# Fitting an antibody to the ribonuclease VapC

This site on the bacterial ribonuclease VapC poses a mixed chemical problem: small hydrophobic patches lie among exposed backbone groups and charged side chains. An antibody must cover the oily surface while replacing the hydrogen bonds that polar groups lose with water.

Target sequence: MKYLLDTCTVSDFVKGQPGVMARIKALSPRQIVVSALTRMEIDYGLALNSERARKLTPVLDAFFSVVSTVPFDEADARATAAIRAALKSKGQPIGAYDAVIAGTAVARGLIVVTSNVGEFHRVSGLQVENWR

Starting antibody variable domains: VH: QVQLKESGPGLVAPSQSLSITCTVSGFSLTDYGVHWVRQPPGKGLEWLGVIFGHGVTRYNSALMSRLSINRDNSKSQVFLKLNSLQTDDTAIYYCARGNPNYPYILAYWGQGTLVTVSA VL: DIQMTQSPASLSASVGETVTITCRASENVDGYLAWYQHKQGKSPQLLVYNADNLAEGVPSRFSGSGSGTQFSLKINSLQPEDFGSYYCQHTFSNPITFGGGTKLEIK

Modelled complex:
């Protein structure tokens, strides 16, 4: 409900990164969400490597059983479009997937958790943390 | 020099709509969010909502059915509209500038404008 | 919504004393908390952001502390200009909410 984890933060969790693990353990699962885009990116990575999929699916299934996935709806799309237009007009675009995550977070009042803080700091109205 | 100034109607009848203008200088509305906060007489501060630099708005859920925030970037103006006024909407209304990376921290405030809702 | 409860509601103290105002959040807000001073007839003034960072131009006799659900604003060596109302504000979730305020009166 409060924190939107990007793909790199979820990957850090499954790898056992100490900072990410400590923060996730300190929080209620209800406070943590992922975007549908993050689910897509994770599922794509597993589809590319069947051995990695076999190894990581139990951990990811357990994680997603308690962490909600937020949809990408009309309000998220409107916020994403506004963010992309504003950044383009300033000559400071961010990656398309990062813009979707940022738009979802701004529309829903969520804090983005990422190790790539530089691009997200370009987005007005967005609170960003790095749990590493 | 960052400045914000509210301009409102002073007195408004119940059931009507309130319109307040925040005129800003010393920064671009496309770079910073502008918030609205009110203080009813003898009471504390109540956050109403924000319009961010990219134009996305967020509202206090208690008021969102009656509340809208818009802007005109070329005039450096932000507009608050509150519909279906009641007498308990009487308050000093402030606009304030947020920070891009700490978006709800309000370092710069306007002087406030008193709006009285009375028959 | 996250409710912010301030205590005390009012406080009298003498010049030179140290006072502490507390703020309790109904839910964990981590360090997403700010303090404002609001003198009658003036606009609110930011004192502290992110729980313990002093805003620019604010005297060093002000300090903030706390995390999670318990926060404090401390004023060392109270000065005559410090009278007025003080508000905490969480910045963690929508809606952001203010505490009910603490009125500080100088004896």

All structures and outcomes here are computed rather than measured. Numbering is sequential along each chain, not by an antibody scheme. Antibody residues are marked heavy or light, and all others belong to the target. Each variant is compared with the parent sequence, the best design so far.

## Asparagine in place of heavy Arg58

Q: Heavy Arg58, in CDR-H2, hydrogen-bonds to the backbones of Val106 and Ala107 and rests against Gly109. How does asparagine compare?

A: It ranks better and is carried forward. Asparagine keeps only the Val106 bond, and heavy Asn101 loses its bond to His121. The contacts do not explain the gain, though a compact, neutral residue may fit more easily.

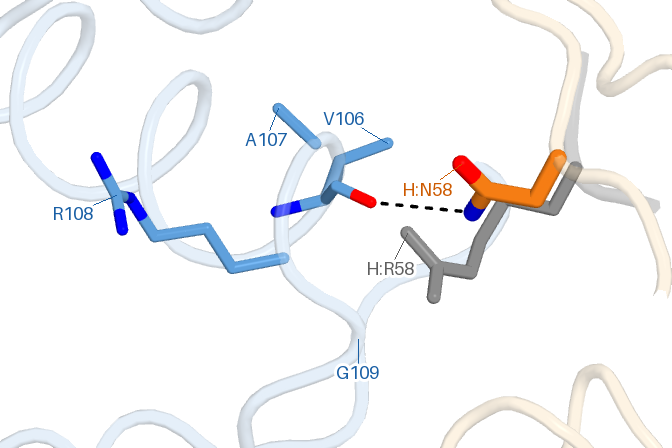
Asparagine (orange) in place of heavy Arg58 (gray), beside target Val106 through Gly109 (blue). Throughout, dashed lines are the polar contacts of just the one model drawn; the discussion ignores those that don't recur across predictions.

## Arginine in place of heavy His54 and light Tyr32

Q: Heavy His54 contacts Ile83 and Ser124, while light Tyr32 lies against Ile111, Gln127 and Glu129. What if both become arginine?

A: The variant ranks far worse and cannot be placed reliably on the target. Added positive charge may be unwelcome, but neither change is isolated.

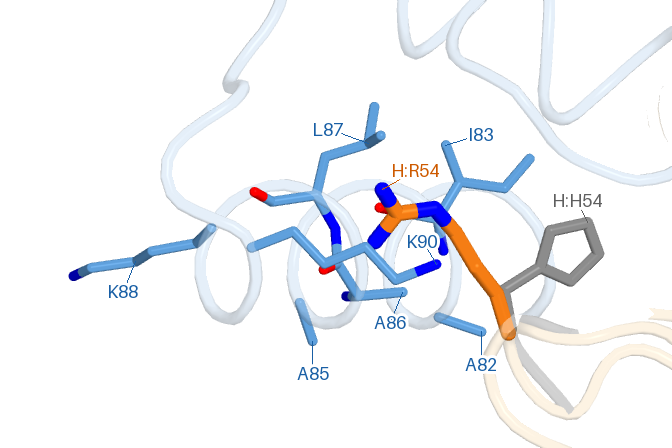
Arginine in place of heavy His54, overlaid on the parent's pose near target Ile83, Ala86 and Lys90.

## Asparagine in place of light Tyr32

Q: Besides packing, light Tyr32 in CDR-L1 hydrogen-bonds to Glu129. How does asparagine fare?

A: It ranks worse. Asparagine bonds to Gln127, but light Thr91 stops doing so, and the ring's lost packing probably goes uncompensated.

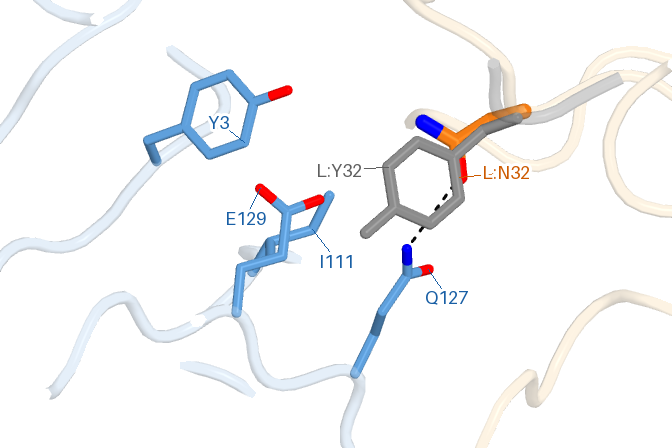
Asparagine in place of light Tyr32, with target Tyr3, Ile111, Gln127 and Glu129.

## Histidine in place of heavy Gly33, serine in place of heavy Gly53 and light Asn94

Q: Heavy Gly53 grazes Ser124, and the other two have no stable target contact. What do these changes bring?

A: Together they rank worse, although both new heavy side chains hydrogen-bond to Ser124 and light Ser94 brushes Gly109. Heavy His54 loses its Ser124 packing, which suggests crowding.

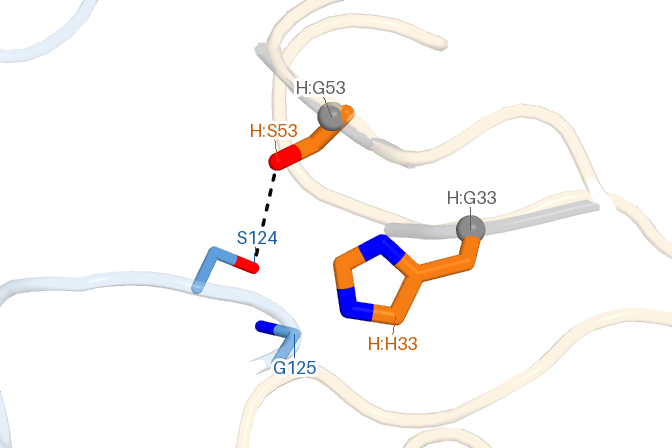
Histidine in place of heavy Gly33 and serine in place of heavy Gly53, with target Ser124 and Gly125.

## Glutamine in place of heavy Asn101, leucine in place of heavy Pro103, valine in place of light Ser93

Q: In CDR-H3, heavy Asn101 skims His121 and Leu126, and heavy Pro103 covers Gly125 and Gln127. Light Ser93 meets Lys2. What follows?

A: This combination ranks far worse. The heavy contacts persist, while valine only grazes Met1 and Lys2. Contacts explain little, though losing proline's rigidity may matter.

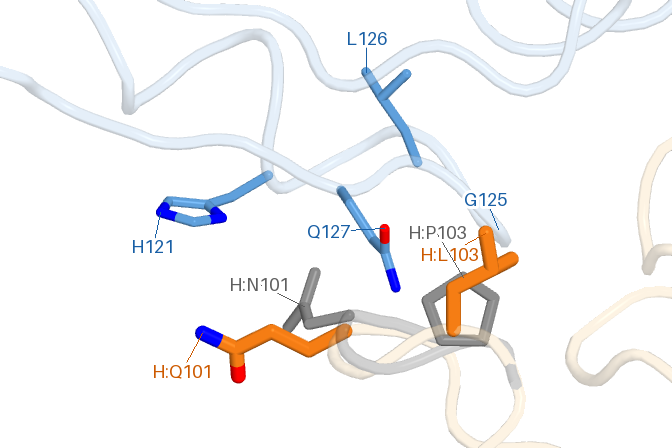
Leucine in place of heavy Pro103 and glutamine in place of heavy Asn101, near target His121, Gly125 and Gln127.

## Serine in place of light Asp30

Q: Light Asp30 hydrogen-bonds to Tyr3 and forms a salt bridge with Arg23, but sits near the like-charged Glu129. What does neutral serine do?

A: It ranks far worse, with no dependable pose. The salt bridge probably outweighs any repulsion from Glu129.

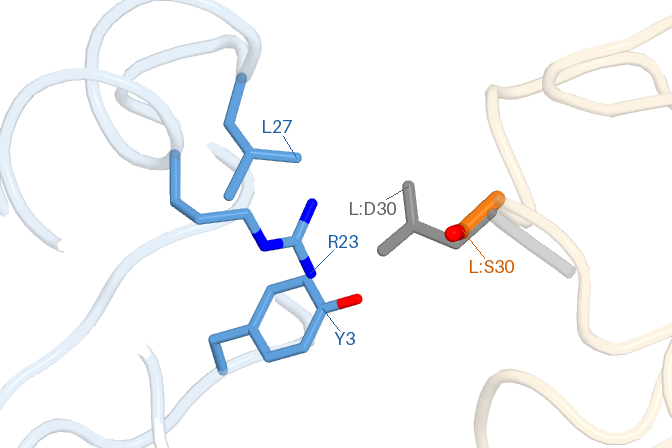
Serine in place of light Asp30, overlaid on the parent's pose near target Tyr3, Arg23 and Leu27.

## Tryptophan in place of heavy Asn58 and heavy Tyr104

Q: Heavy Asn58 bonds to the Val106 backbone, and heavy Tyr104 brushes Gln127. How do two tryptophans compare?

A: The pair ranks far worse, despite keeping that bond and adding packing against Ala107, Arg108 and Gln127. Heavy Pro100 loses its backbone bond to Gly125, so the bulk may shift the loops.

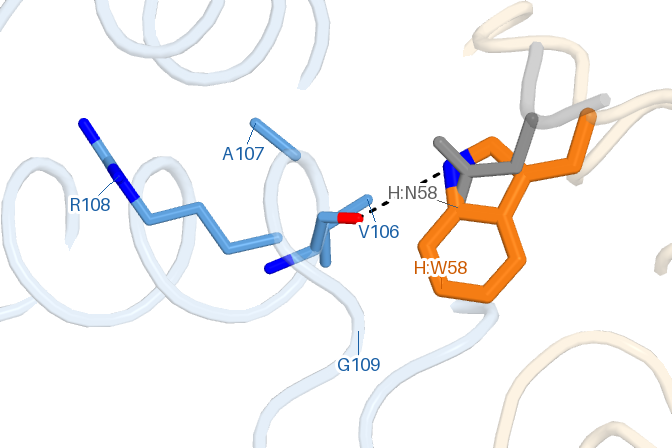
Tryptophan in place of heavy Asn58, with target Val106 through Gly109.

## Asparagine in place of heavy Asp31, isoleucine in place of light Asp30, glycine in place of light Ser93

Q: Heavy Asp31 pairs with Lys90, light Asp30 pairs with Arg23, and light Ser93 touches Lys2. What happens when all three change?

A: The result ranks far worse, and its placement is uncertain. Removing both salt bridges is a plausible cause.

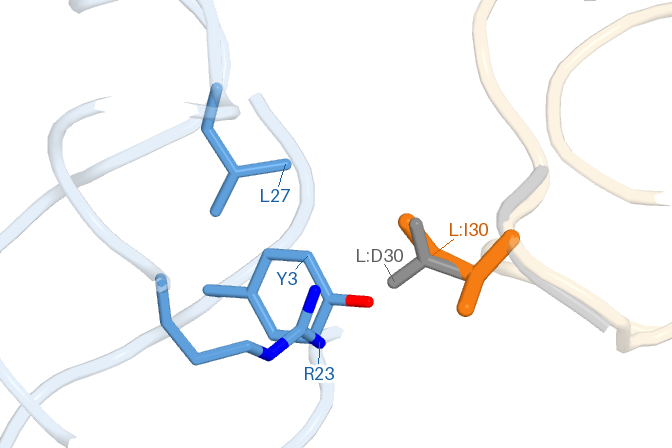
Isoleucine in place of light Asp30, overlaid on the parent's pose near target Tyr3, Arg23 and Leu27.

## Glutamate in place of heavy His54, leucine in place of heavy Asn99, asparagine in place of light Tyr32

Q: Heavy His54 meets Ile83 and bonds to the Ser124 backbone, heavy Asn99 has no lasting contact, and light Tyr32 covers Ile111, Gln127 and Glu129. How does this variant rank?

A: It ranks better, and all three changes are kept. Glutamate bonds to both the backbone and side chain of Ser124 and packs against Ile83, Ala86 and Val123. Leucine finds no steady partner, light Asn32 bonds to Tyr3, and heavy Tyr102 now meets Gln127. Glutamate's fuller fit may drive the gain, since the light change ranks worse alone, but no variant isolates it.

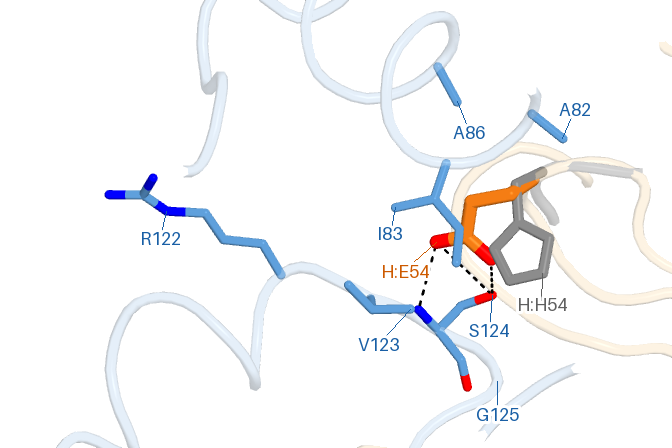
Glutamate in place of heavy His54, with target Ile83, Ala86, Val123 and Ser124.

## Arginine in place of heavy Tyr102, phenylalanine in place of heavy Pro103, glutamate in place of light Asp30

Q: Heavy Tyr102 and heavy Pro103 together cover Gly125 through Gln127, while light Asp30 holds Tyr3 and Arg23. What is the effect?

A: The variant ranks far worse. Phenylalanine keeps proline's contacts, but arginine scarcely reaches Gln127. Glutamate bonds to Tyr3 yet misses Arg23, suggesting that length matters as well as charge.

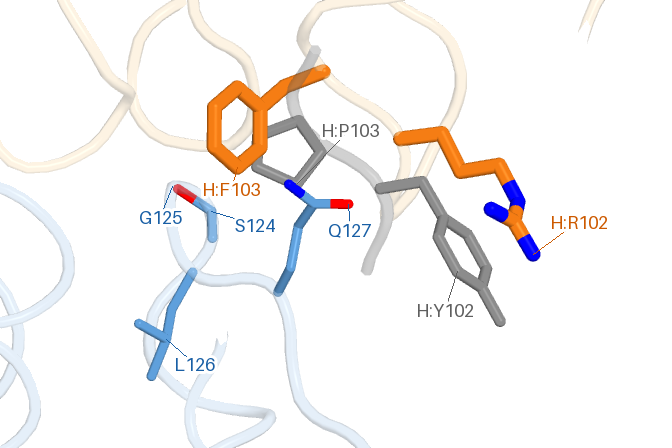
Phenylalanine in place of heavy Pro103 and arginine in place of heavy Tyr102, with target Ser124 through Gln127.

## Threonine in place of heavy Ile105, tyrosine in place of light Phe92

Q: Heavy Ile105 has no consistent target contact, and light Phe92, in CDR-L3, lies against Met1, Tyr3 and Gln31. How do more polar residues fare?

A: They rank better and join the parent sequence. Tyrosine packs against Lys2 and Gln31, bonding to Lys2 through its backbone and to Gln31 through its hydroxyl. These bonds may explain the gain, though threonine, still without steady contact, could act indirectly.

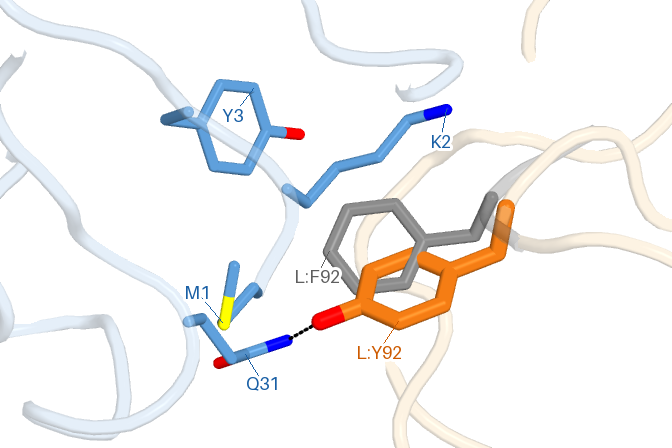
Tyrosine in place of light Phe92, with target Met1, Lys2, Tyr3 and Gln31.

## Histidine in place of heavy Gly53, tyrosine in place of heavy Glu54

Q: Both parent residues hydrogen-bond to Ser124, glycine through its backbone. What do two rings do here?

A: They rank far worse, and no trustworthy pose emerges. The space beside Ser124 may be too tight for them.

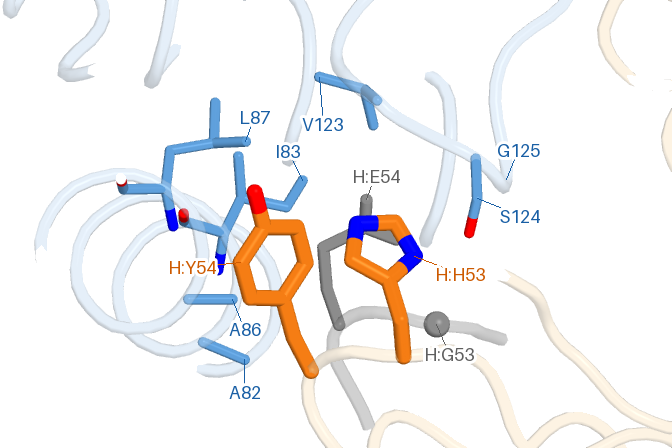
Histidine in place of heavy Gly53 and tyrosine in place of heavy Glu54, overlaid on the parent's pose near target Ile83 and Ser124.

## Valine in place of heavy Asn58

Q: Heavy Asn58 still bonds to the Val106 backbone. How does nonpolar valine compare?

A: It ranks about the same, so asparagine stays. Valine only brushes Val106, suggesting that compactness matters more here than the hydrogen bond.

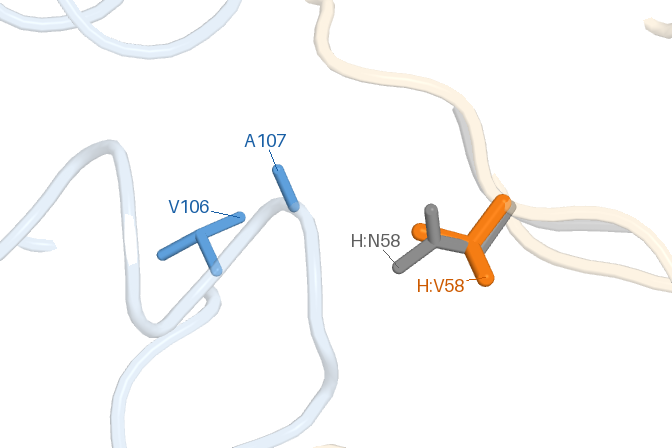
Valine in place of heavy Asn58, with target Val106 and Ala107.

## Lysine in place of light Asp30

Q: Light Asp30 touches Tyr3 and Leu27 and pairs with Arg23. What does reversing its charge do?

A: Lysine ranks far worse. It forms a salt bridge with Glu129, which apparently cannot offset placing a positive charge beside Arg23.

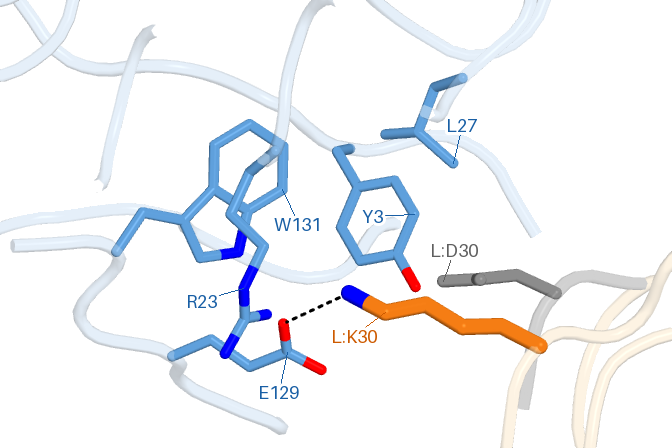
Lysine in place of light Asp30, with target Tyr3, Arg23 and Glu129.

## What this target wants

The best design ranks far better than the start and has a confidently predicted interface. It carries heavy Glu54, Asn58, Leu99 and Thr105, plus light Asn32 and Tyr92.

Final sequence: VH: QVQLKESGPGLVAPSQSLSITCTVSGFSLTDYGVHWVRQPPGKGLEWLGVIFGEGVTNYNSALMSRLSINRDNSKSQVFLKLNSLQTDDTAIYYCARGLPNYPYTLAYWGQGTLVTVSA VL: DIQMTQSPASLSASVGETVTITCRASENVDGNLAWYQHKQGKSPQLLVYNADNLAEGVPSRFSGSGSGTQFSLKINSLQPEDFGSYYCQHTYSNPITFGGGTKLEIK

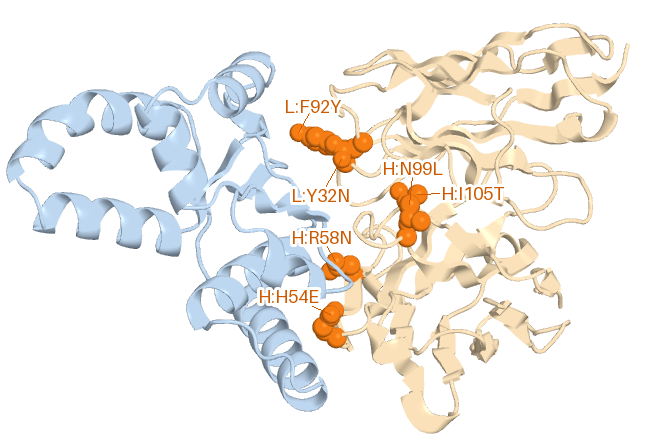
The final complex, with the target pale blue, the antibody pale orange and changed side chains as orange spheres.

The predictions most clearly favor aspartate at light 30, facing Arg23 and Tyr3: every variant replacing it ranks far worse. Heavy Asp31 supplies another salt bridge, to Lys90, and heavy Phe52 and Val56 cover the patch around Val106. At heavy 58, the preference is for a compact, neutral side chain.

On the evidence of combined changes, the predictions also favor heavy Gly53 and Glu54 beside Ser124, heavy Tyr102 and Pro103 against Gln127, and light Tyr92 at Lys2 and Gln31. They disfavor positive charge near Arg23 and added bulk at heavy 53 or 58, even when it creates new contacts.